# Substitutions in a nanobody against ribosomal protein bL25

An aspartate, flanked by a leucine and a valine, offers a negative charge on a site otherwise rich in basic and hydrophobic side chains. It belongs to our target, large ribosomal subunit protein bL25. All structures and binding effects here are predicted by computation, not measured.

Target sequence: MKNYTFSVNAMYRKKRGTNNSRKIRLKNKFPSVIYGHEPRISIPITLDHDTVFHLQKNKNFYLKNIKIKINLDVYFVKIKNVQWHPFKQKLLHIDFIIINNNTII

Starting nanobody: QVQLQESGGGLVQPGGSLRLSCTASESPAPIVRMGWYRQISGKERELVARINFANGGIDYSDSVKGRFTITRDNTKNTVYLQMNSLKRGDTAVYYCNALIVENGEAEEIWGQGTQVTVSS

The two are predicted to dock like this:
């Protein structure tokens, strides 16, 4: 059995000028971050809103391991924090944290 | 800004070995991953090998698996590419590549490239 319940494709948030977060939301995507332990790093990513919104309807999404795939890069993570729009059913941002390698195996 | 310094290219006979190195300059910007791409004359740049510093993952292209090995010096921002059993088809310019994080955005940076020529 795999060490994750959900799989999500993402993109790195790459430099494209100013106002990057605003552009991301206009294209039905939202910014997120993967936090590492060693090195201590915040990896900026972009997620597809509708894909993640459907996944999070299963409440295990908040509790179980998630595989984030960015081309060839694979991160096994858990949700650390979620930011919702105060008035709409719209995801604004998710903080993920990389889980310990011992937990993966 | 982070800069990459490459070394170790050259001329080698088929079946020979070379070792490339790439060092990233010191910077407060964390490095997510480092690796090597190559450009064979007349073709697009392709992945050779890379190591992800955040999760320890290593990726090789199928064409170099078992012959090339990427390693990291944890005390430096340096990666090495050990290239064994070199073939004429490995002749290319080899570029070091890194993904860094600066000001909340990912940035890809490239070295100047080093020529590897496999010929008798």
């Amino acid at each position: 059995m795999k060490n994750y319940t959900f799989s999500v494709n993402a993109m790195y948030r790459k430099k494209r000028g100013t106002n990057n977060s605003r552009k991301i939301r206009l294209k039905n995507k939202f910014p997120s971050v993967i936090y590492g332990h060693e090195p201590r790093i915040s990896i900026p990513i972009t997620l597809d809103h509708d894909t993640v919104f459907h996944l999070q309807k299963n409440k295990n999404f908040y509790l179980k391991n998630i595989k984030i795939k960015i081309n060839l890069d694979v991160y096994f993570v858990k949700i650390k924090n979620v930011q919702w729009h105060p008035f709409k059913q719209k995801l604004l941002h998710i903080d993920f944290i990389i889980i310990n390698n011992n937990t993966i195996i | 800004q982070v800069q990459l310094q490459e070394s170790g290219g050259g001329l080698v006979q088929p079946g020979g070995s070379l070792r490339l190195s790439c060092t990233a300059s010191e910077s407060p910007a964390p490095i997510v991953r480092m690796g090597w791409y190559r450009q064979i004359s007349g073709k697009e740049r392709e992945l050779v090998a890379r190591i992800n510093f955040a999760n320890g993952g290593i990726d090789y292209s199928d064409s170099v698996k078992g012959r090339f090995t990427i390693t990291r010096d944890n005390t430096k921002n340096t990666v090495y590419l050990q290239m064994n059993s070199l073939k004429r088809g490995d002749t290319a310019v080899y570029y070091c590549n890194a993904l860094i994080v600066e000001n909340g955005e990912a940035e890809e940076i490239w070295g100047q490239g080093t020529q590897v020529t496999v010929s008798s």

Numbering runs sequentially along each chain, not by an antibody scheme. The aspartate is target D73. Each mutant is built on the working design, the best so far, and compared with it.

## 1. P to I at position 28

Binder P28, in CDR1, makes no lasting target contact. Which way, if any, does isoleucine move predicted binding?

Result: Downward. No reliable pose emerges, and the contacts do not explain why.

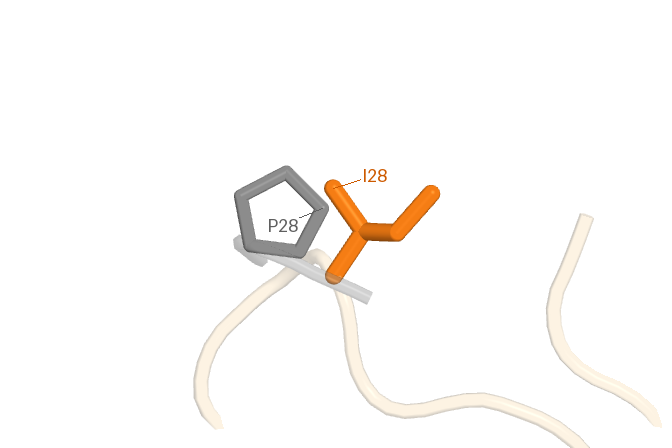
P to I at position 28, with no target residue near enough to draw; close-ups show old side chains gray, new ones orange and target residues blue. Only one of the repeated predictions is pictured each time, with dashes for its possible hydrogen bonds; the discussion ignores those that don't recur across predictions.

## 2. R to F at position 33

Binder R33, in CDR1, forms a salt bridge with target D73. True or false: this mutant is predicted to bind less tightly.

Result: True. The nanobody adopts another pose, with F33 against target Y62. A ring with no polar group may be a poor fit near the aspartate.

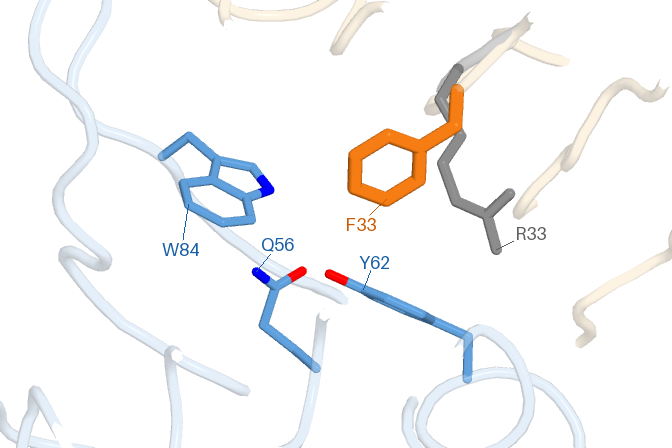
R to F at position 33 with target Q56, Y62 and W84, the old binder overlaid on the new pose.

## 3. R to K at position 33, E to L at position 105

Binder R33 pairs with target D73, while E105 in CDR3 rests against target K15. How would you rate these substitutions for predicted binding?

Result: Very harmful, with no dependable pose. Lysine keeps the charge but shortens the reach, and leucine removes an acid beside a basic loop. Either could be responsible.

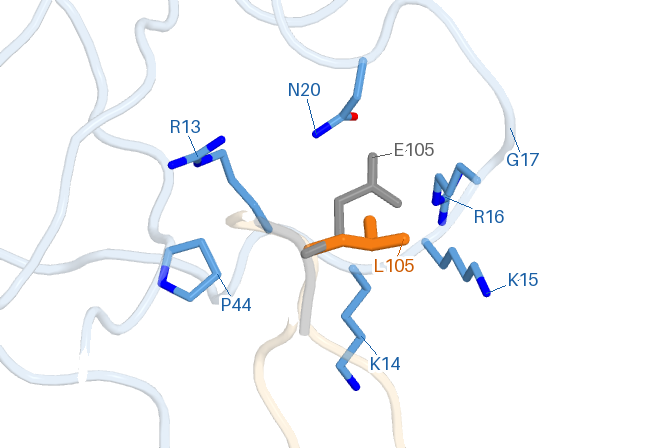
E to L at position 105, overlaid on the earlier pose, with target R13 through G17, N20 and P44.

## 4. V to S at position 101, A to S at position 106

In CDR3, V101 packs against target P44. A106 touches target K14 and forms backbone-to-backbone hydrogen bonds with R13 and K15. Do two serines sacrifice predicted strength?

Result: Yes. S101 hydrogen-bonds to the backbone of target S42, and binder G104 gains a backbone bond to R13, but S106 keeps only its R13 bond. The new polar contacts apparently fail to repay what is lost.

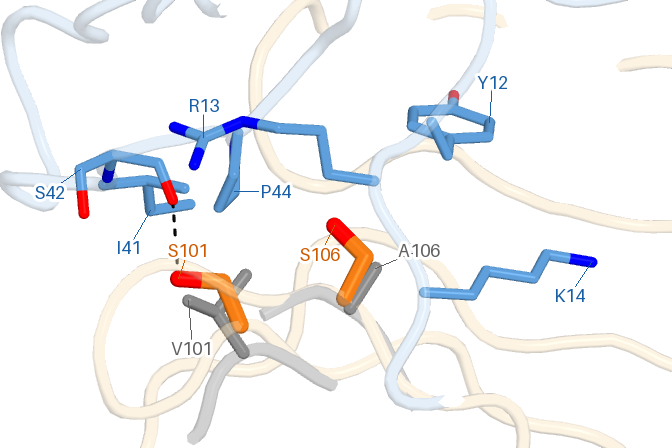
The serine substitutions at positions 101 and 106 with target Y12, R13, K14, I41, S42 and P44.

## 5. N to R at position 52

Binder N52, in CDR2, hydrogen-bonds to target D73 and Y75. Does arginine compromise predicted recognition?

Result: Yes, severely, leaving no credible pose. A cation near D73 sounds attractive, but arginine is probably too long to replace a compact amide serving two partners.

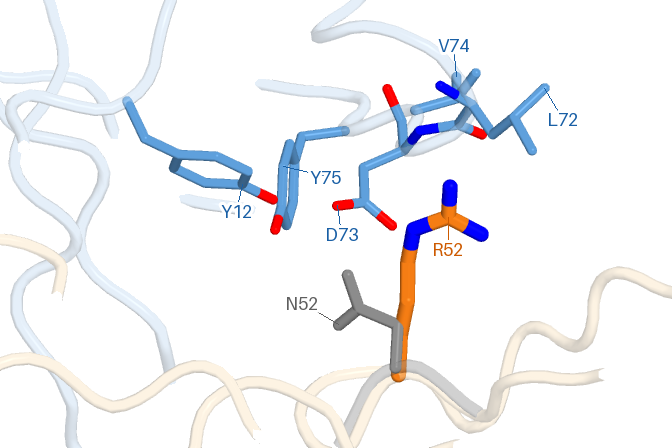
N to R at position 52, overlaid on the earlier pose, with target Y12 and L72 through Y75.

## 6. P to L at position 30, E to R at position 108

P30 in CDR1 lies against target I41, and E108 in CDR3 forms a salt bridge with target K14. Is this mutant predicted to be tighter or looser?

Result: Much looser, and its placement is uncertain. Reversing the charge facing K14 could cause repulsion, though this pair alone cannot assign blame.

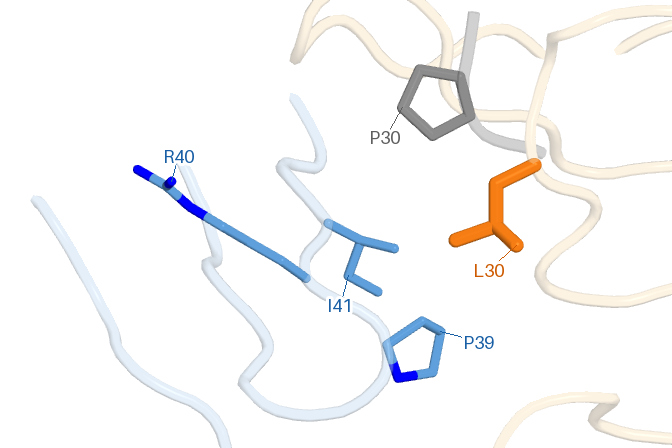
P to L at position 30 with target P39, R40 and I41.

## 7. F to K at position 53, E to Y at position 107

F53 in CDR2 grazes target E38 and P39, and E107 in CDR3 grazes target K15. Where, if anywhere, does predicted binding move?

Result: Sharply downward, without a trustworthy pose. Such faint contacts explain little, although both substitutions make the binder more positive against a largely basic site.

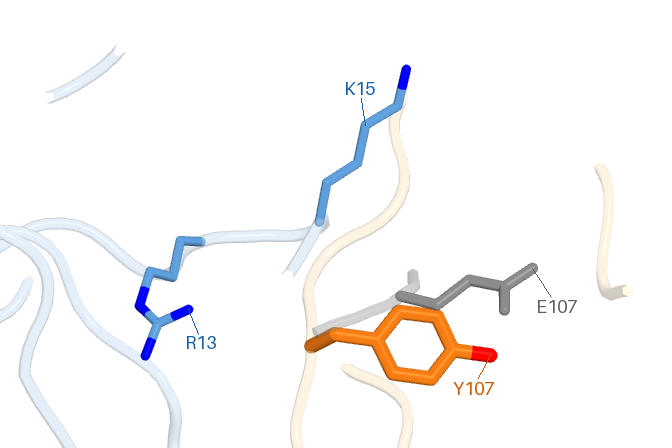
E to Y at position 107 with target R13 and K15.

## 8. G to R at position 104

G104, in CDR3, only brushes target R13 and P44. True or false: arginine lowers predicted affinity.

Result: True. The pose changes, and R104 makes a backbone-to-backbone hydrogen bond with target S42. The loop may need glycine's flexibility, or may resist a bulky cation near R13.

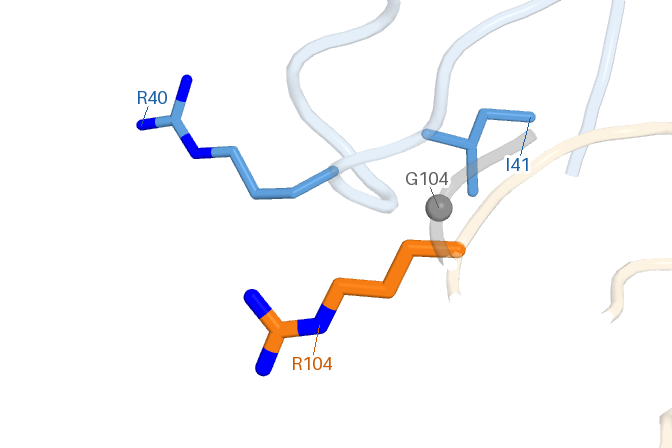
G to R at position 104 with target R40 and I41, the old binder overlaid on the new pose.

## 9. R to Y at position 50, F to D at position 53

In CDR2, R50 packs against target L72 and forms a salt bridge with D73, while F53 skims target E38 and P39. How do these substitutions rate for predicted binding?

Result: Strongly harmful; no pose is convincing. Losing the bridge and placing an acid near E38 are both plausible causes.

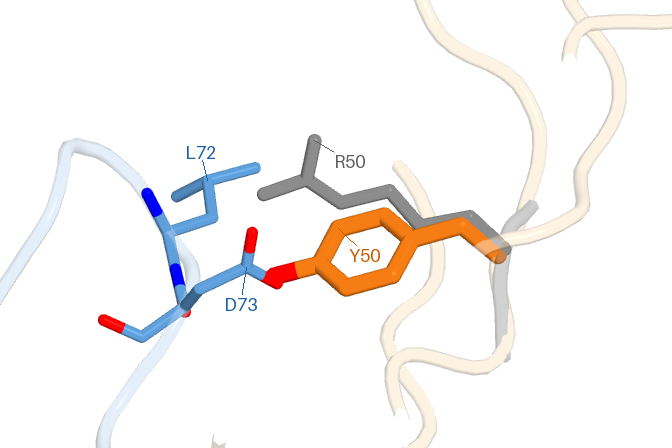
R to Y at position 50, overlaid on the earlier pose, with target L72 and D73.

## 10. A to D at position 54

A54, in CDR2, lightly touches target E38, P39, I41, I43, Y75 and I98. Does aspartate cost predicted strength?

Result: Yes, and the pose becomes unreliable. A carboxylate likely sits badly among mostly hydrophobic neighbours and another acid.

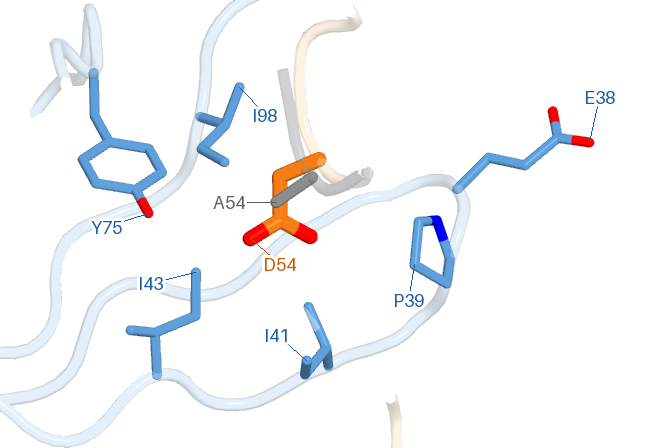
A to D at position 54, overlaid on the earlier pose, with target E38, P39, I41, I43, Y75 and I98.

## 11. P to L at position 30

The working design is still the starting sequence, with P30 against target I41. Does leucine alone compromise predicted recognition?

Result: No, recognition improves, and this becomes the working design. L30 also packs against I41, perhaps fitting that hydrophobic side chain better. This points to the charge reversal at position 108 as the trouble in mutant 6.

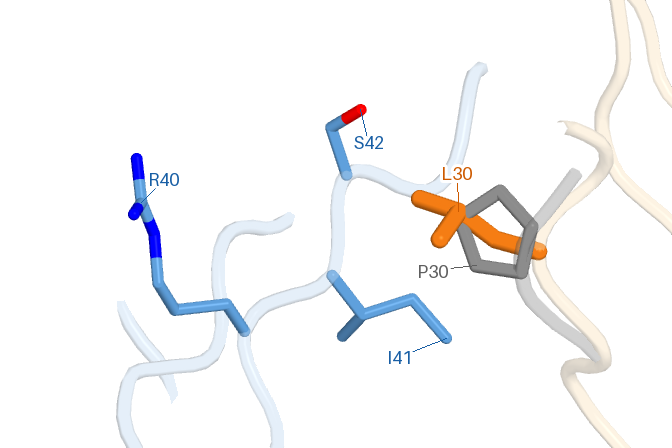
P to L at position 30 with target R40, I41 and S42.

## 12. P to I at position 28

Binder P28 still lacks a persistent target contact. With L30 nearby, is the isoleucine mutant predicted to be tighter or looser?

Result: Neither, so P28 stays. I28 finds no regular partner either. The contrast with mutant 1 suggests that the surrounding loop matters.

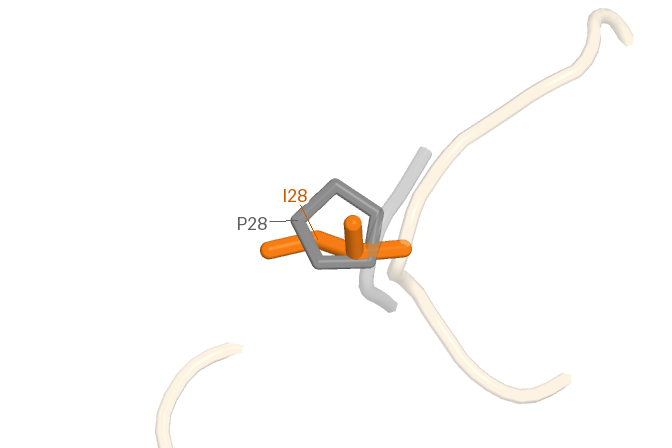
P to I at position 28, with no target residue close enough to show.

## 13. R to Y at position 33, N to T at position 55

Binder R33 bridges to target D73. N55, in CDR2, hydrogen-bonds to the backbone of target V74 and touches Y75. In what direction, if any, does predicted binding go?

Result: Upward, and both substitutions enter the working design. Y33 packs against target Y12, and T55 against Y75. Binder V32 gives up target I41 and gains Y12.

Packing around the target's tyrosines may outweigh the lost polar contacts, though neither substitution can take sole credit. Unlike phenylalanine, tyrosine carries a hydroxyl, which might suit the partly polar surroundings.

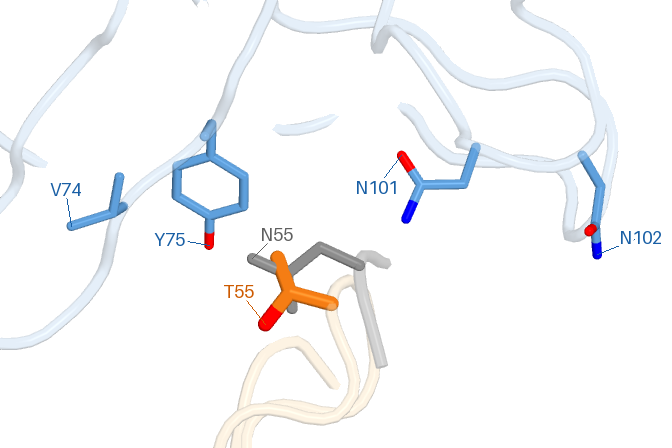
N to T at position 55 with target V74, Y75, N101 and N102.

## 14. L to P at position 30

Binder L30 rests on target I41. True or false: restoring proline weakens predicted binding.

Result: False; binding is roughly equal, and L30 is retained. Proline also contacts I41, so leucine's advantage seems to depend on the rest of the interface.

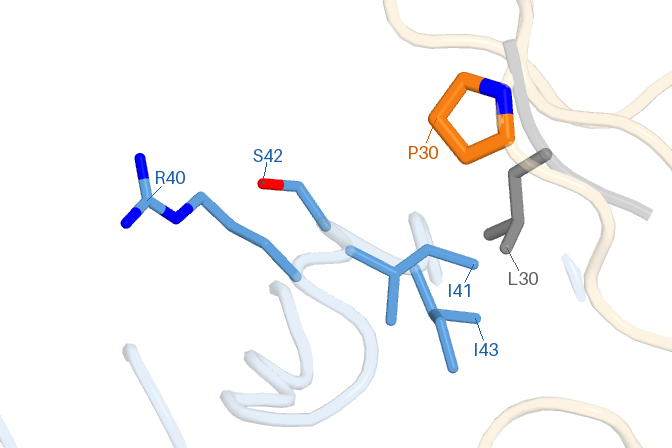
L to P at position 30 with target R40 through I43.

## 15. T to D at position 55

Binder T55 lies against target Y75. How would you rate aspartate for predicted binding?

Result: Severely harmful, with no settled pose. Neutral asparagine and threonine both fit here, so the likely problem is negative charge near the V74 backbone and D73.

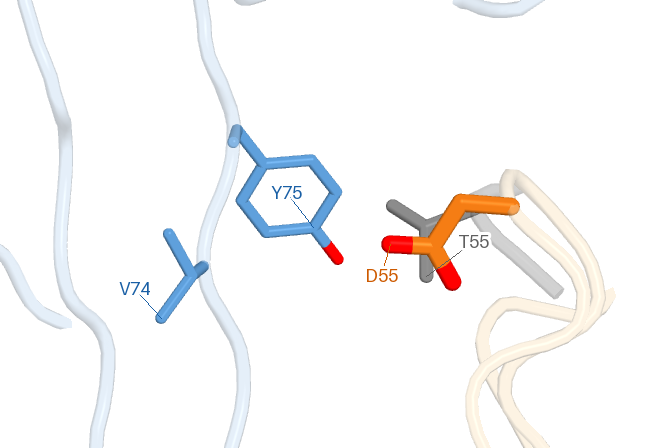
T to D at position 55, overlaid on the earlier pose, with target V74 and Y75.

## 16. Y to H at position 33, E to D at position 105

Binder Y33 contacts target Y12, and E105 contacts target K15. Does this pair sacrifice predicted strength?

Result: No, strength is about preserved, and the working design stands. H33 hydrogen-bonds to target D73, possibly offsetting the lost Y12 packing. D105 keeps both the negative charge and the K15 contact.

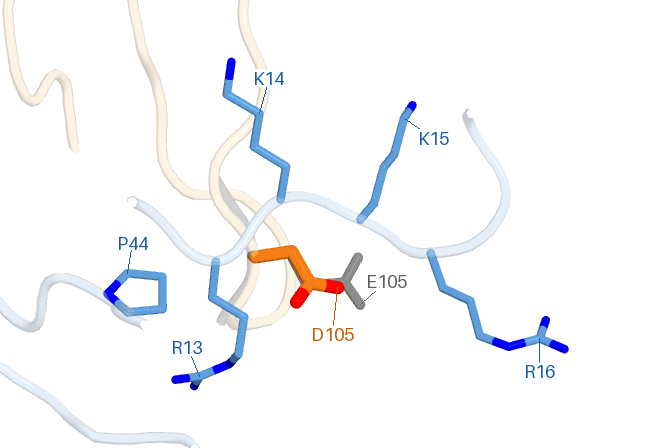
E to D at position 105 with target R13 through R16 and P44.

## What the predictions favor

The best design is mutant 13, carrying L30, Y33 and T55. It is predicted to bind far better than the start, with a confidently modelled interface.

Final sequence: QVQLQESGGGLVQPGGSLRLSCTASESPALIVYMGWYRQISGKERELVARINFATGGIDYSDSVKGRFTITRDNTKNTVYLQMNSLKRGDTAVYYCNALIVENGEAEEIWGQGTQVTVSS

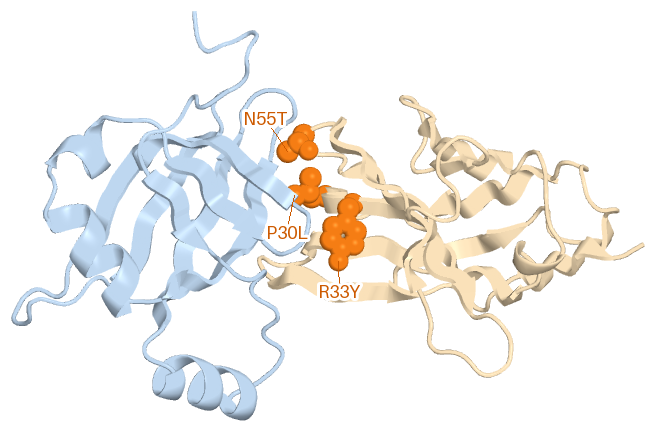
The final complex, target pale blue and binder pale orange, with side chains that differ from the start as orange spheres.

Around target D73, the predictions favor keeping binder R50 for its salt bridge and N52 for its compact hydrogen bonding. Position 33 need not be charged: tyrosine or histidine, both polar rings, can serve. Position 55 suits a small neutral side chain against target Y75.

Hydrophobic packing supplies much of the rest: binder leucine or proline at 30 on target I41, V32 on Y12 and I43, L99 on Y12, and V101 on P44. Along the target's basic loop, the predictions favor acids at binder positions 105 and 108, with A106 bonding to the R13 backbone.

They argue against aspartate at binder positions 54 or 55, arginine at 52 or 104, and probably at 108, phenylalanine at 33, and paired serines at 101 and 106.